# Side-chain substitutions at an antibody interface with a DUF6950 protein

The target is a DUF6950 family protein from *Martelella limonii*.

Target sequence: MAEAERGAPAMMRTTEYVDWKQQWDGVPVVWGESDCTAWAARWVEFATGKKLDLPKWNSRRDAQRLIAEAGSLEALWDEHLAKVGIYQTSEARWGDVGIMNTTVAGPVGGIFSPWAAGFNWRAEDGIRLLSIRPANLIAIWSVGYNPD

Starting antibody Fv, numbered sequentially along its heavy (H:) and light (L:) chains, with target residues left unprefixed: VH: DVQLQESGPSLVKPSQTLSLTCSVTGDSITSDYWSWIRKFPGNRLEYMGYVDKDGDTFYNPSLKSRISITRDTSKNQYYLDLNSVTTEDTATYYCANLDYDYWGQGTLVTVSA VL: DIVLTQSPATLSVTPGNSVSLSCRASQSVWFLLHWYQQKSHESPRLLIKAISERASGIPSRFSGSGSGTDFTLSINSVETEDFGMYFCQQLMGENFTFGGGTKLEIK

Backbone model:
């Protein structure tokens, strides 16, 4: 059933993404499981079939400690995504993940999608939609969800 | 099954506020983001802005001093207010959800003295 | 603002022939480039999103390609129902701009 839909060309991938994203509607934020970094990691695993062996964190303080040890959120993501062959790129393809700076939360991790509010990220009160703005872009990783 | 319908005046005088309503049926306006687009004489399209599922807005910077997009979730409607209009605001106004390609039929608003 | 320049402004074609419509951006827009069709007295209709993904219900004779700043909408074997206006739109900039349009008309 799901295999038949994913076996189709790229135009069916938008339905797959929307379905994946909707499963998180109403799910509370749990640090290390569904915060913006963990959420983006779940997307990478879904989109690629790869497993990310991430350090554990249970609180904002734990997350900030991990970020500080790596030097930045970007460095933390770089380290762990590189372990599964996922590397930075200068221009996103849709389904790639990245970090954007925000006024409300500083740097946040999220997913680049083809819609007008195309950067989707997990905030404490749900999934937020943000227009992609180059001035706020920190980093992009090439996930390969849409290789063409 | 999703339908969008614009309503409001077809004639507005210069310096007044242009106010339009989009009535949405078949989907909740709290499930996505909802846009206003206009088409000028001569077939030029302009994206005006959106209100998202949380009530947050995005505005075209060229309009940001004059535009307000709001919603009433109990009526499943969202609204456009464009202040201080001039004859250059004469256009066909559409409400739309661009991600799912839902559009209203459009409403022509003429700004003239 | 990111300017989208569409060419040609008008394209006359005999049904059955193939055409290509150009959209050029003043700076890179990544994959955030969409194509719309608008026929007389109708609302716009999404044809292609993200450069090359056909929207639901769009016939396979429509295809999109390009990258960065240069984009093309191709229509193989134009049908009489295809005549009308075609617009590209970018979603990268602060102002989500449309191109000026290409009118596809019967030769």
């Amino acid at each position: 059933m799901a295999e038949a839909e994913r076996g189709a060309p790229a135009m069916m991938r938008t339905t797959e993404y929307v379905d994946w994203k909707q499963q998180w509607d109403g799910v509370p934020v749990v640090w290390g499981e569904s915060d913006c970094t963990a959420w983006a990691a779940r997307w990478v695993e879904f989109a690629t079939g790869k497993k990310l062996d991430l350090p554990k964190w249970n609180s904002r303080r734990d997350a900030q400690r991990l970020i500080a040890e790596a030097g930045s959120l970007e460095a933390l993501w770089d380290e762990h995504l590189a372990k599964v062959g996922i590397y930075q790129t200068s221009e996103a393809r849709w389904g790639d993940v990245g970090i954007m700076n925000t006024t409300v939360a500083g740097p946040v991790g999220g997913i680049f999608s083809p819609w007008a509010a195309g950067f989707n990220w997990r905030a404490e009160d749900g999934i937020r939609l943000l227009s992609i703005r180059p001035a706020n872009l920190i980093a992009i990783w090439s996930v390969g969800y849409n290789p063409d | 099954d999703v339908q969008l319908q614009e309503s409001g005046p077809s004639l507005v005088k210069p310096s007044q506020t242009l106010s339009l309503t989009c009535s949405v049926t078949g989907d909740s306006i709290t499930s996505d983001y909802w846009s206003w687009i206009r088409k000028f004489p001569g077939n030029r399209l302009e994206y005006m802005g959106y209100v998202d599922k949380d009530g947050d807005t995005f505005y075209n910077p060229s309009l940001k001093s004059r535009i307000s997009i709001t919603r009433d979730t109990s009526k499943n409607q969202y609204y456009l207010d464009l202040n201080s209009v001039t004859t250059e605001d004469t256009a066909t106004y559409y409400c739309a959800n661009l991600d799912y390609d839902y559009w209203g039929q459009g409403t022509l608003v003429t700004v003239s003295a | 603002d990111i300017v989208l320049t569409q060419s040609p402004a008008t394209l006359s074609v005999t049904p059955g022939n193939s055409v290509s419509l150009s959209c050029r951006a003043s700076q890179s827009v990544w994959f955030l480039l969409h194509w719309y069709q608008q026929k007389s007295h109708e609302s716009p209709r999404l044809l292609i999103k993200a450069i090359s993904e056909r929207a639901s219900g769009i016939p396979s004779r429509f295809s999109g390609s390009g990258s960065g700043t240069d984009f093309t909408l191709s229509i193989n074997s134009v049908e009489t129902e295809d005549f009308g206006m075609y617009f590209c739109q970018q979603l990268m900039g602060e102002n989500f701009t449309f191109g000026g349009g290409t009118k596809l008309e019967i030769k």

All structures and changes in binding are computed, not measured.

## Light-chain CDR1 and the CDR2 loops

Consider methionine in place of L:Trp30 with glycine in place of L:Leu32, which together are predicted to worsen binding greatly. The tryptophan lies against Glu91, Ala92 and a hydrophobic patch of Phe112, Ile132, Leu137 and Ile140, while the leucine meets Pro114 and Ile132. The candidate has no reliable pose. Glycine may make the loop too flexible, but the two effects cannot be separated here.

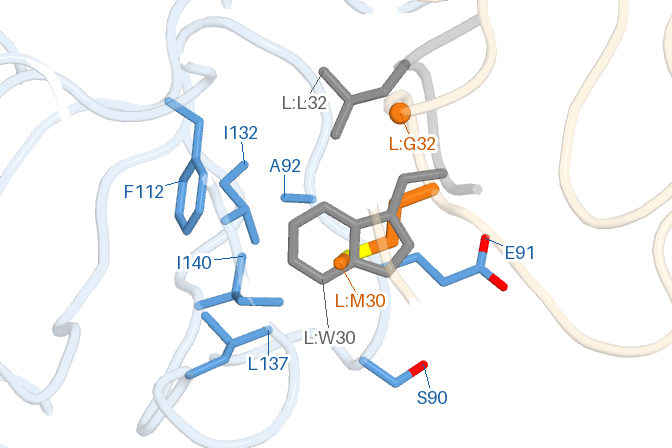
Methionine at L:30 and glycine at L:32 near Glu91, Phe112 and Ile132, with old side chains gray, new ones orange and target residues blue. Only one of the repeated predictions is pictured each time, with dashes for its possible hydrogen bonds; only those that persist from model to model count as bonds in the text.

For valine in place of H:Phe58 with methionine in place of L:Phe31, the predicted effect is strongly unfavorable. H:Phe58 only grazes Ser131 and Arg133, whereas L:Phe31 rests on Ala92, Arg93, Trp94, Phe112, Ser113 and Pro114. No dependable pose emerges. Losing the well-surrounded light-chain ring seems the likelier cause, although both residues change.

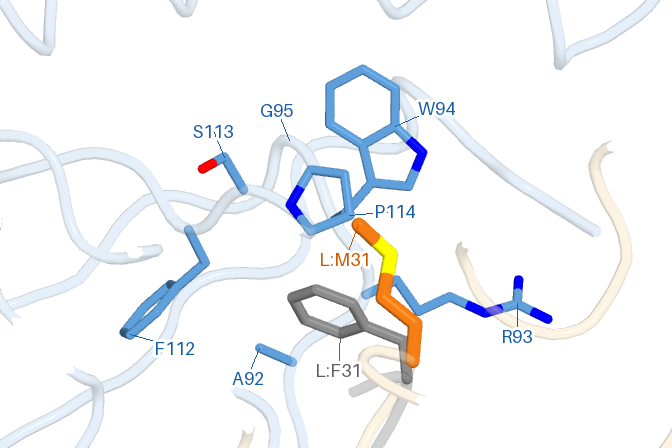
Methionine at L:31, laid onto the earlier pose beside Trp94, Phe112 and Pro114.

Glutamine in place of H:Lys53 with methionine in place of L:Trp30 merits a look, because the pair improves predicted binding. The backbone hydrogen bond from H:53 moves from Ile127 to Leu129, against which glutamine also packs, and H:Asp54 gains a salt bridge with Arg128. Methionine keeps only Glu91, Ala92 and Ile132 of the tryptophan's partners. Removing a positive charge near Arg128 may help, but neither substitution can take sole credit. Both enter the best design so far.

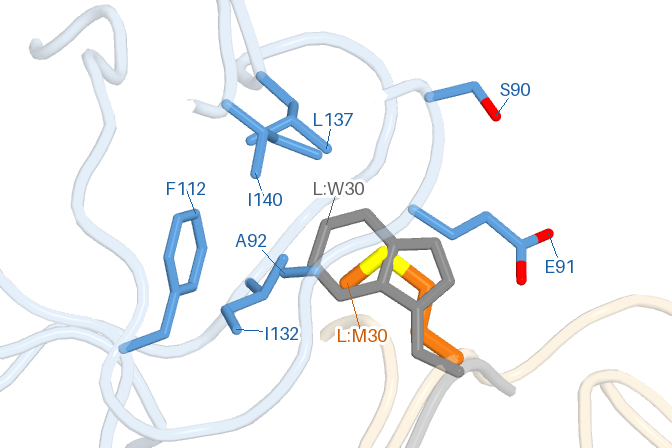
Methionine at L:30 with Glu91, Ala92, Phe112 and Ile132.

Consider isoleucine in place of L:Phe31 with phenylalanine in place of L:Ala50, a pairing expected to weaken binding severely. L:Phe31 covers the surface around Trp94 and Phe112, and L:Ala50 sits against Pro114. The new complex cannot be placed with confidence. A branched chain may substitute poorly for a flat ring, or the added ring may crowd Pro114.

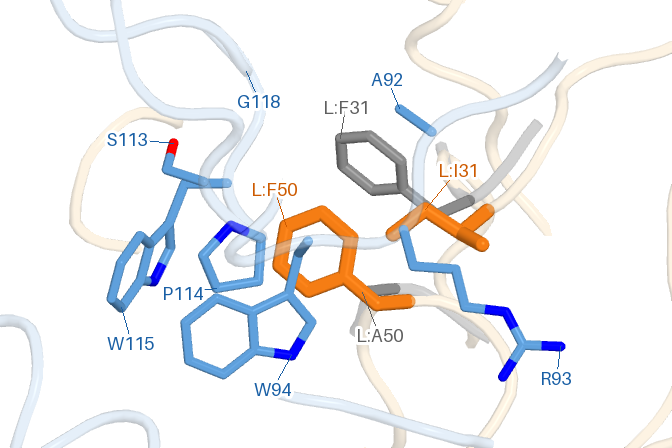
Isoleucine at L:31 and phenylalanine at L:50, laid onto the earlier pose near Trp94, Pro114 and Trp115.

## Light-chain CDR3 and the surface around Pro114

With leucine in place of L:Glu94, the computed effect is sharply unfavorable. This CDR3 glutamate packs against Arg133 and forms a salt bridge with it, and the leucine variant finds no trustworthy pose. A hydrophobic side chain probably suits this charged neighborhood poorly.

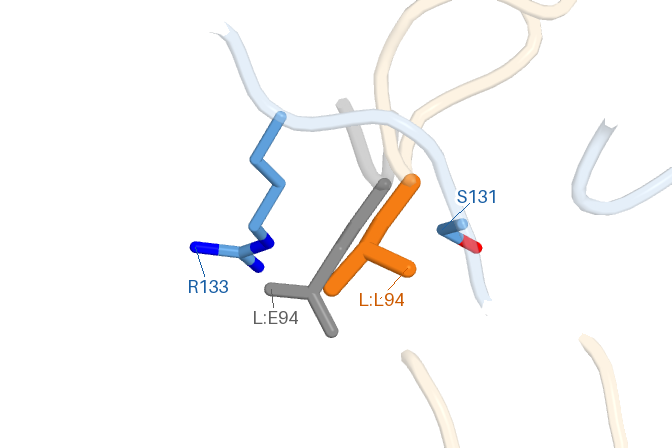
Leucine at L:94 beside Ser131 and Arg133.

Proline in place of L:His34 with isoleucine in place of L:Leu91 deserves attention, because the combination greatly impairs predicted binding. The histidine hydrogen-bonds to the backbone of Pro114, and the leucine contacts Ala116. The resulting pose is too uncertain to interpret. Proline cannot donate that bond and may distort the antibody's backbone, though isoleucine could also contribute.

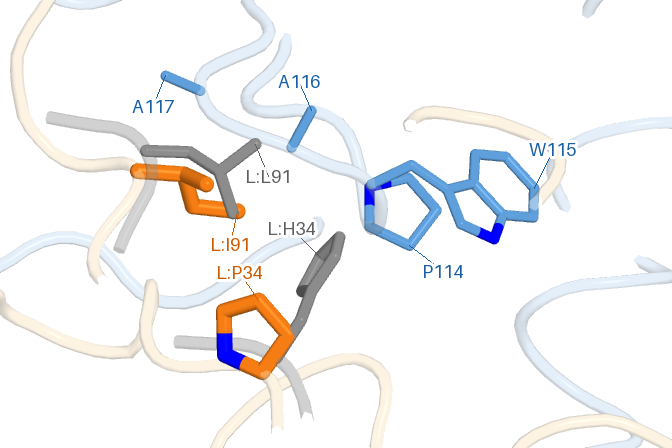
Proline at L:34 and isoleucine at L:91 near Pro114, Trp115 and Ala116.

Consider isoleucine in place of L:Lys49, which is predicted to improve binding. This framework lysine lies against Thr14, Pro114 and Trp115 without a salt bridge. Isoleucine keeps Thr14 and Pro114, and L:Phe96 gains contact with Ala116, although H:Asp99 loses bonds to Trp115 and Ala117. The gain plausibly comes from taking a charge off a largely nonpolar surface. The substitution is carried forward.

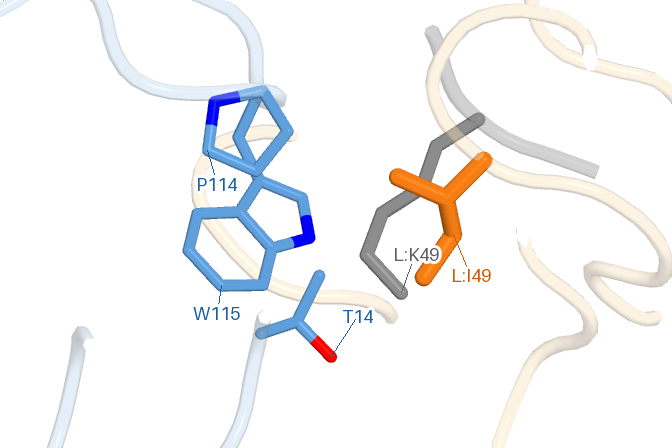
Isoleucine at L:49 with Thr14, Pro114 and Trp115.

For glutamine in place of L:Glu53, the predicted effect is essentially null. The CDR2 glutamate touches Met12 and Thr14 and hydrogen-bonds to the latter. Glutamine touches Ala10, Thr14 and Trp94, and bonds to Trp94 instead. Trading one polar partner for another suggests that the charge matters little. The best design so far keeps glutamate.

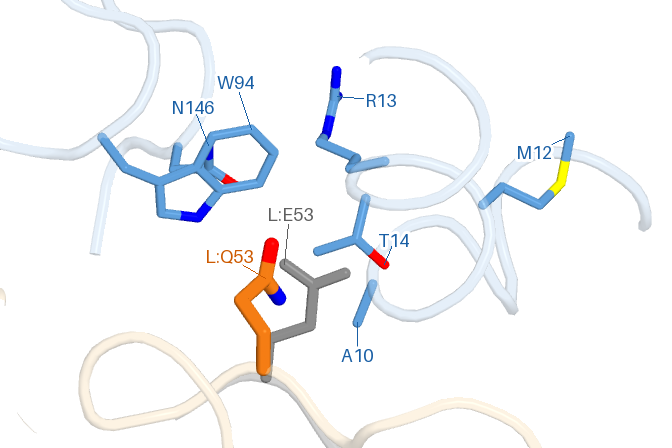
Glutamine at L:53 near Ala10, Met12, Thr14 and Trp94.

Phenylalanine in place of L:Met92 is worth examining, because it strengthens predicted binding. Both side chains lie against Ile132 and Pro134, but a rigid ring may cover these nonpolar residues better. Elsewhere, H:Tyr33 settles onto Leu130 and Ser131 and shifts its backbone hydrogen bond from Leu129 to Ser131, while L:Glu53 loses its bonds to Thr14. This candidate becomes the best design so far.

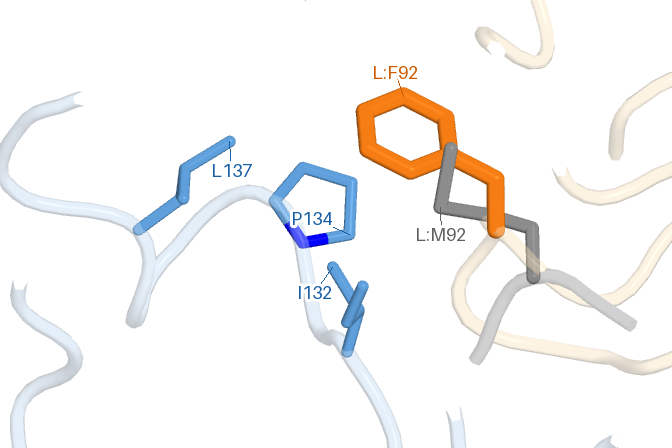
Phenylalanine at L:92 with Ile132, Pro134 and Leu137.

## Heavy-chain CDR2 beside Arg128

Consider tryptophan in place of H:Asp54, which is expected to make binding much weaker. The aspartate's salt bridge with Arg128 gives way to packing on Gly126 and Ile127 and a hydrogen bond to the backbone of Asp125. The antibody shifts, and H:Tyr33 leaves Leu130 and Ser131. Although H:Asp56 takes up Arg128, an acid at H:54 appears to hold the more favorable arrangement.

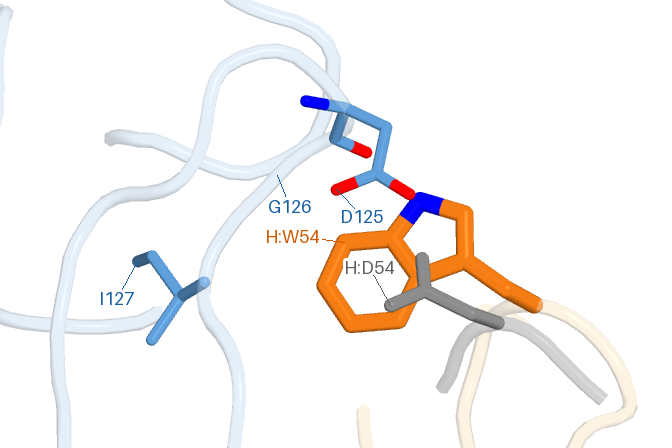
Tryptophan at H:54 near Asp125, Gly126 and Ile127, with the old binder laid onto the new pose.

For asparagine in place of H:Asp54 with leucine in place of L:Glu94, the modelled effect is strongly unfavorable. Asparagine resembles aspartate in shape but loses the salt bridge and only skims Asp125 through Arg128. The pose moves, again drawing H:Tyr33 off Leu130 and Ser131. This fits a need for charge at H:54, but leucine at L:94 has already fared badly alone. Glutamate there now only brushes Arg133, and leucine only brushes Ala117 and Ser131, so a lost salt bridge may not be that position's whole story.

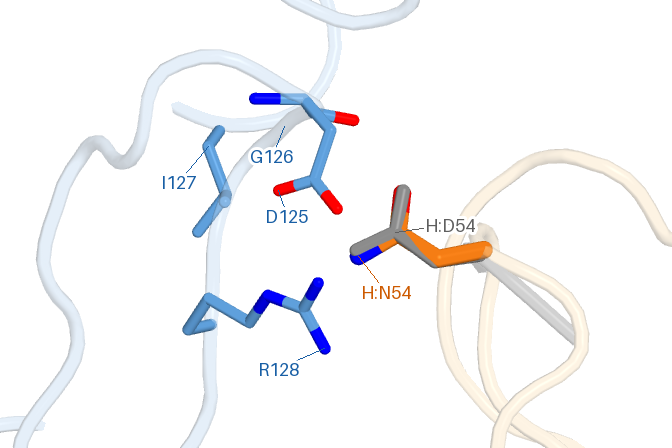
Asparagine at H:54 near Asp125, Ile127 and Arg128, with the old binder laid onto the new pose.

## The surface around Ala116, Leu129 and Ile132

Alanine in place of L:Leu32 merits a look, because it leaves predicted binding about the same. Leucine packs against Ile132, whereas alanine makes no stable contact, so this packing seems dispensable. With methionine at L:30 also tolerated, the earlier glycine candidate may have suffered from loop flexibility, although its background differed. Leucine is retained.

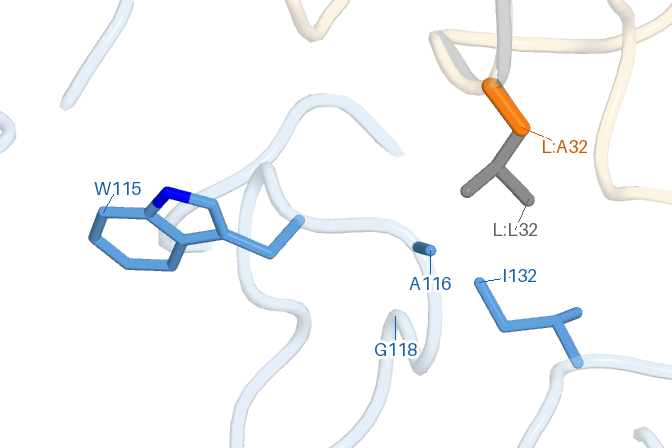
Alanine at L:32 near Trp115, Ala116 and Ile132.

Consider serine in place of H:Tyr33, which is predicted to leave binding much as it is. This CDR1 tyrosine spans Ala117, Leu129, Leu130 and Ser131 and hydrogen-bonds to the Ser131 backbone. Serine keeps none of this, and H:Asp99 loses its packing on Ala116. The contacts do not explain the tolerance, but it cautions against crediting the tyrosine for earlier outcomes. Serine is not adopted.

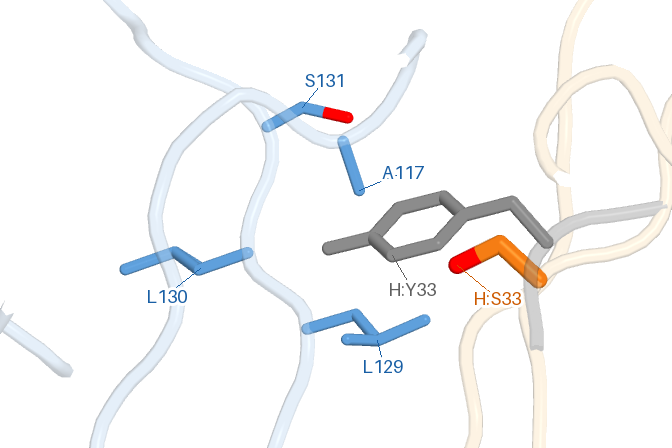
Serine at H:33 with Ala117, Leu129, Leu130 and Ser131.

With methionine in place of L:Leu91, the computed effect is negligible. Both side chains rest on Ala116, and H:Asp99 picks up contact with Leu129. Either nonpolar chain apparently suffices against the small alanine, and the best design so far is unchanged.

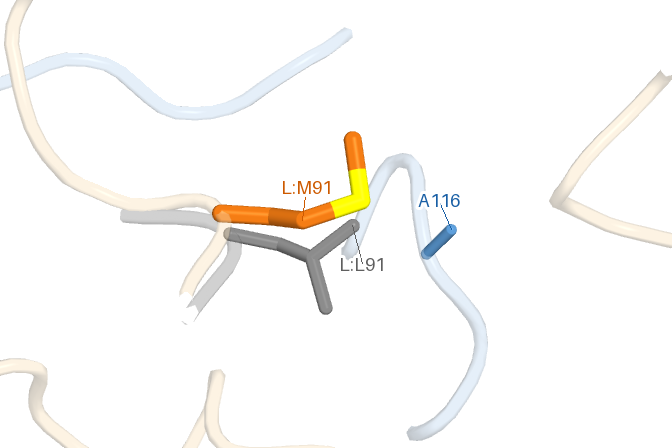
Methionine at L:91 beside Ala116.

Lysine in place of H:Leu98 is worth examining, because it impairs predicted binding. The CDR3 leucine hardly reaches Ala116, whereas lysine extends to Leu129. H:Tyr33 loses packing on Leu130 and Ser131, and H:Asp99 trades packing on Ala116 for Trp115. A charge among these nonpolar residues probably costs more than the added contact returns, and leucine stays.

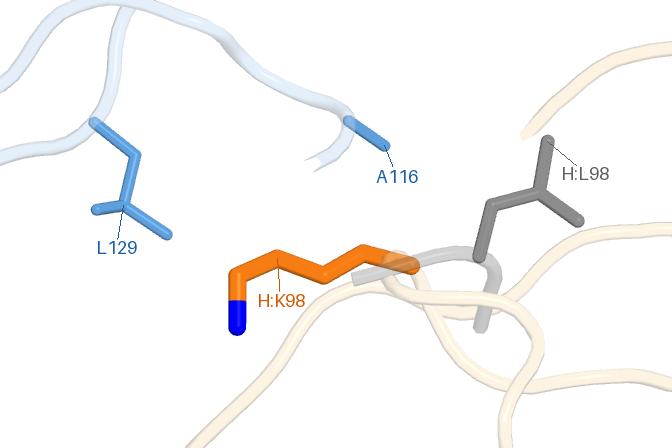
Lysine at H:98 near Ala116 and Leu129.

## The interface as a whole

The best design overall carries H:Gln53, L:Met30, L:Ile49 and L:Phe92. It has a confidently modelled interface and is predicted to bind far better than the starting antibody.

Final sequence: VH: DVQLQESGPSLVKPSQTLSLTCSVTGDSITSDYWSWIRKFPGNRLEYMGYVDQDGDTFYNPSLKSRISITRDTSKNQYYLDLNSVTTEDTATYYCANLDYDYWGQGTLVTVSA VL: DIVLTQSPATLSVTPGNSVSLSCRASQSVMFLLHWYQQKSHESPRLLIIAISERASGIPSRFSGSGSGTDFTLSINSVETEDFGMYFCQQLFGENFTFGGGTKLEIK

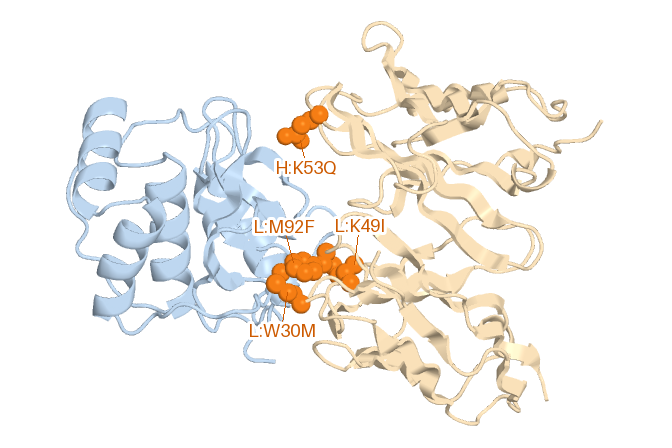
The final complex, with the target pale blue, the binder pale orange and side chains that differ from the start as orange spheres.

The predictions favor nonpolar coverage by the light chain: isoleucine at L:49 against Pro114 and Trp115, phenylalanine at L:92 against Ile132 and Pro134, and leucine or methionine at L:91 against Ala116. They also support keeping the ring of L:Phe31 by Trp94 and Phe112, although it is only ever replaced alongside another residue. Acidic side chains are preferred near the target's arginines, with aspartate at H:54 pairing with Arg128 and glutamate at L:94 lying near Arg133. H:Gln53 and L:Met30 are supported as a pair.

The models allow smaller residues at H:33 and L:32, and glutamine at L:53. They argue against tryptophan at H:54, leucine at L:94 and lysine at L:49 or H:98. On the weaker evidence of paired substitutions, glycine at L:32, proline at L:34 and a bulky ring at L:50 are also best avoided.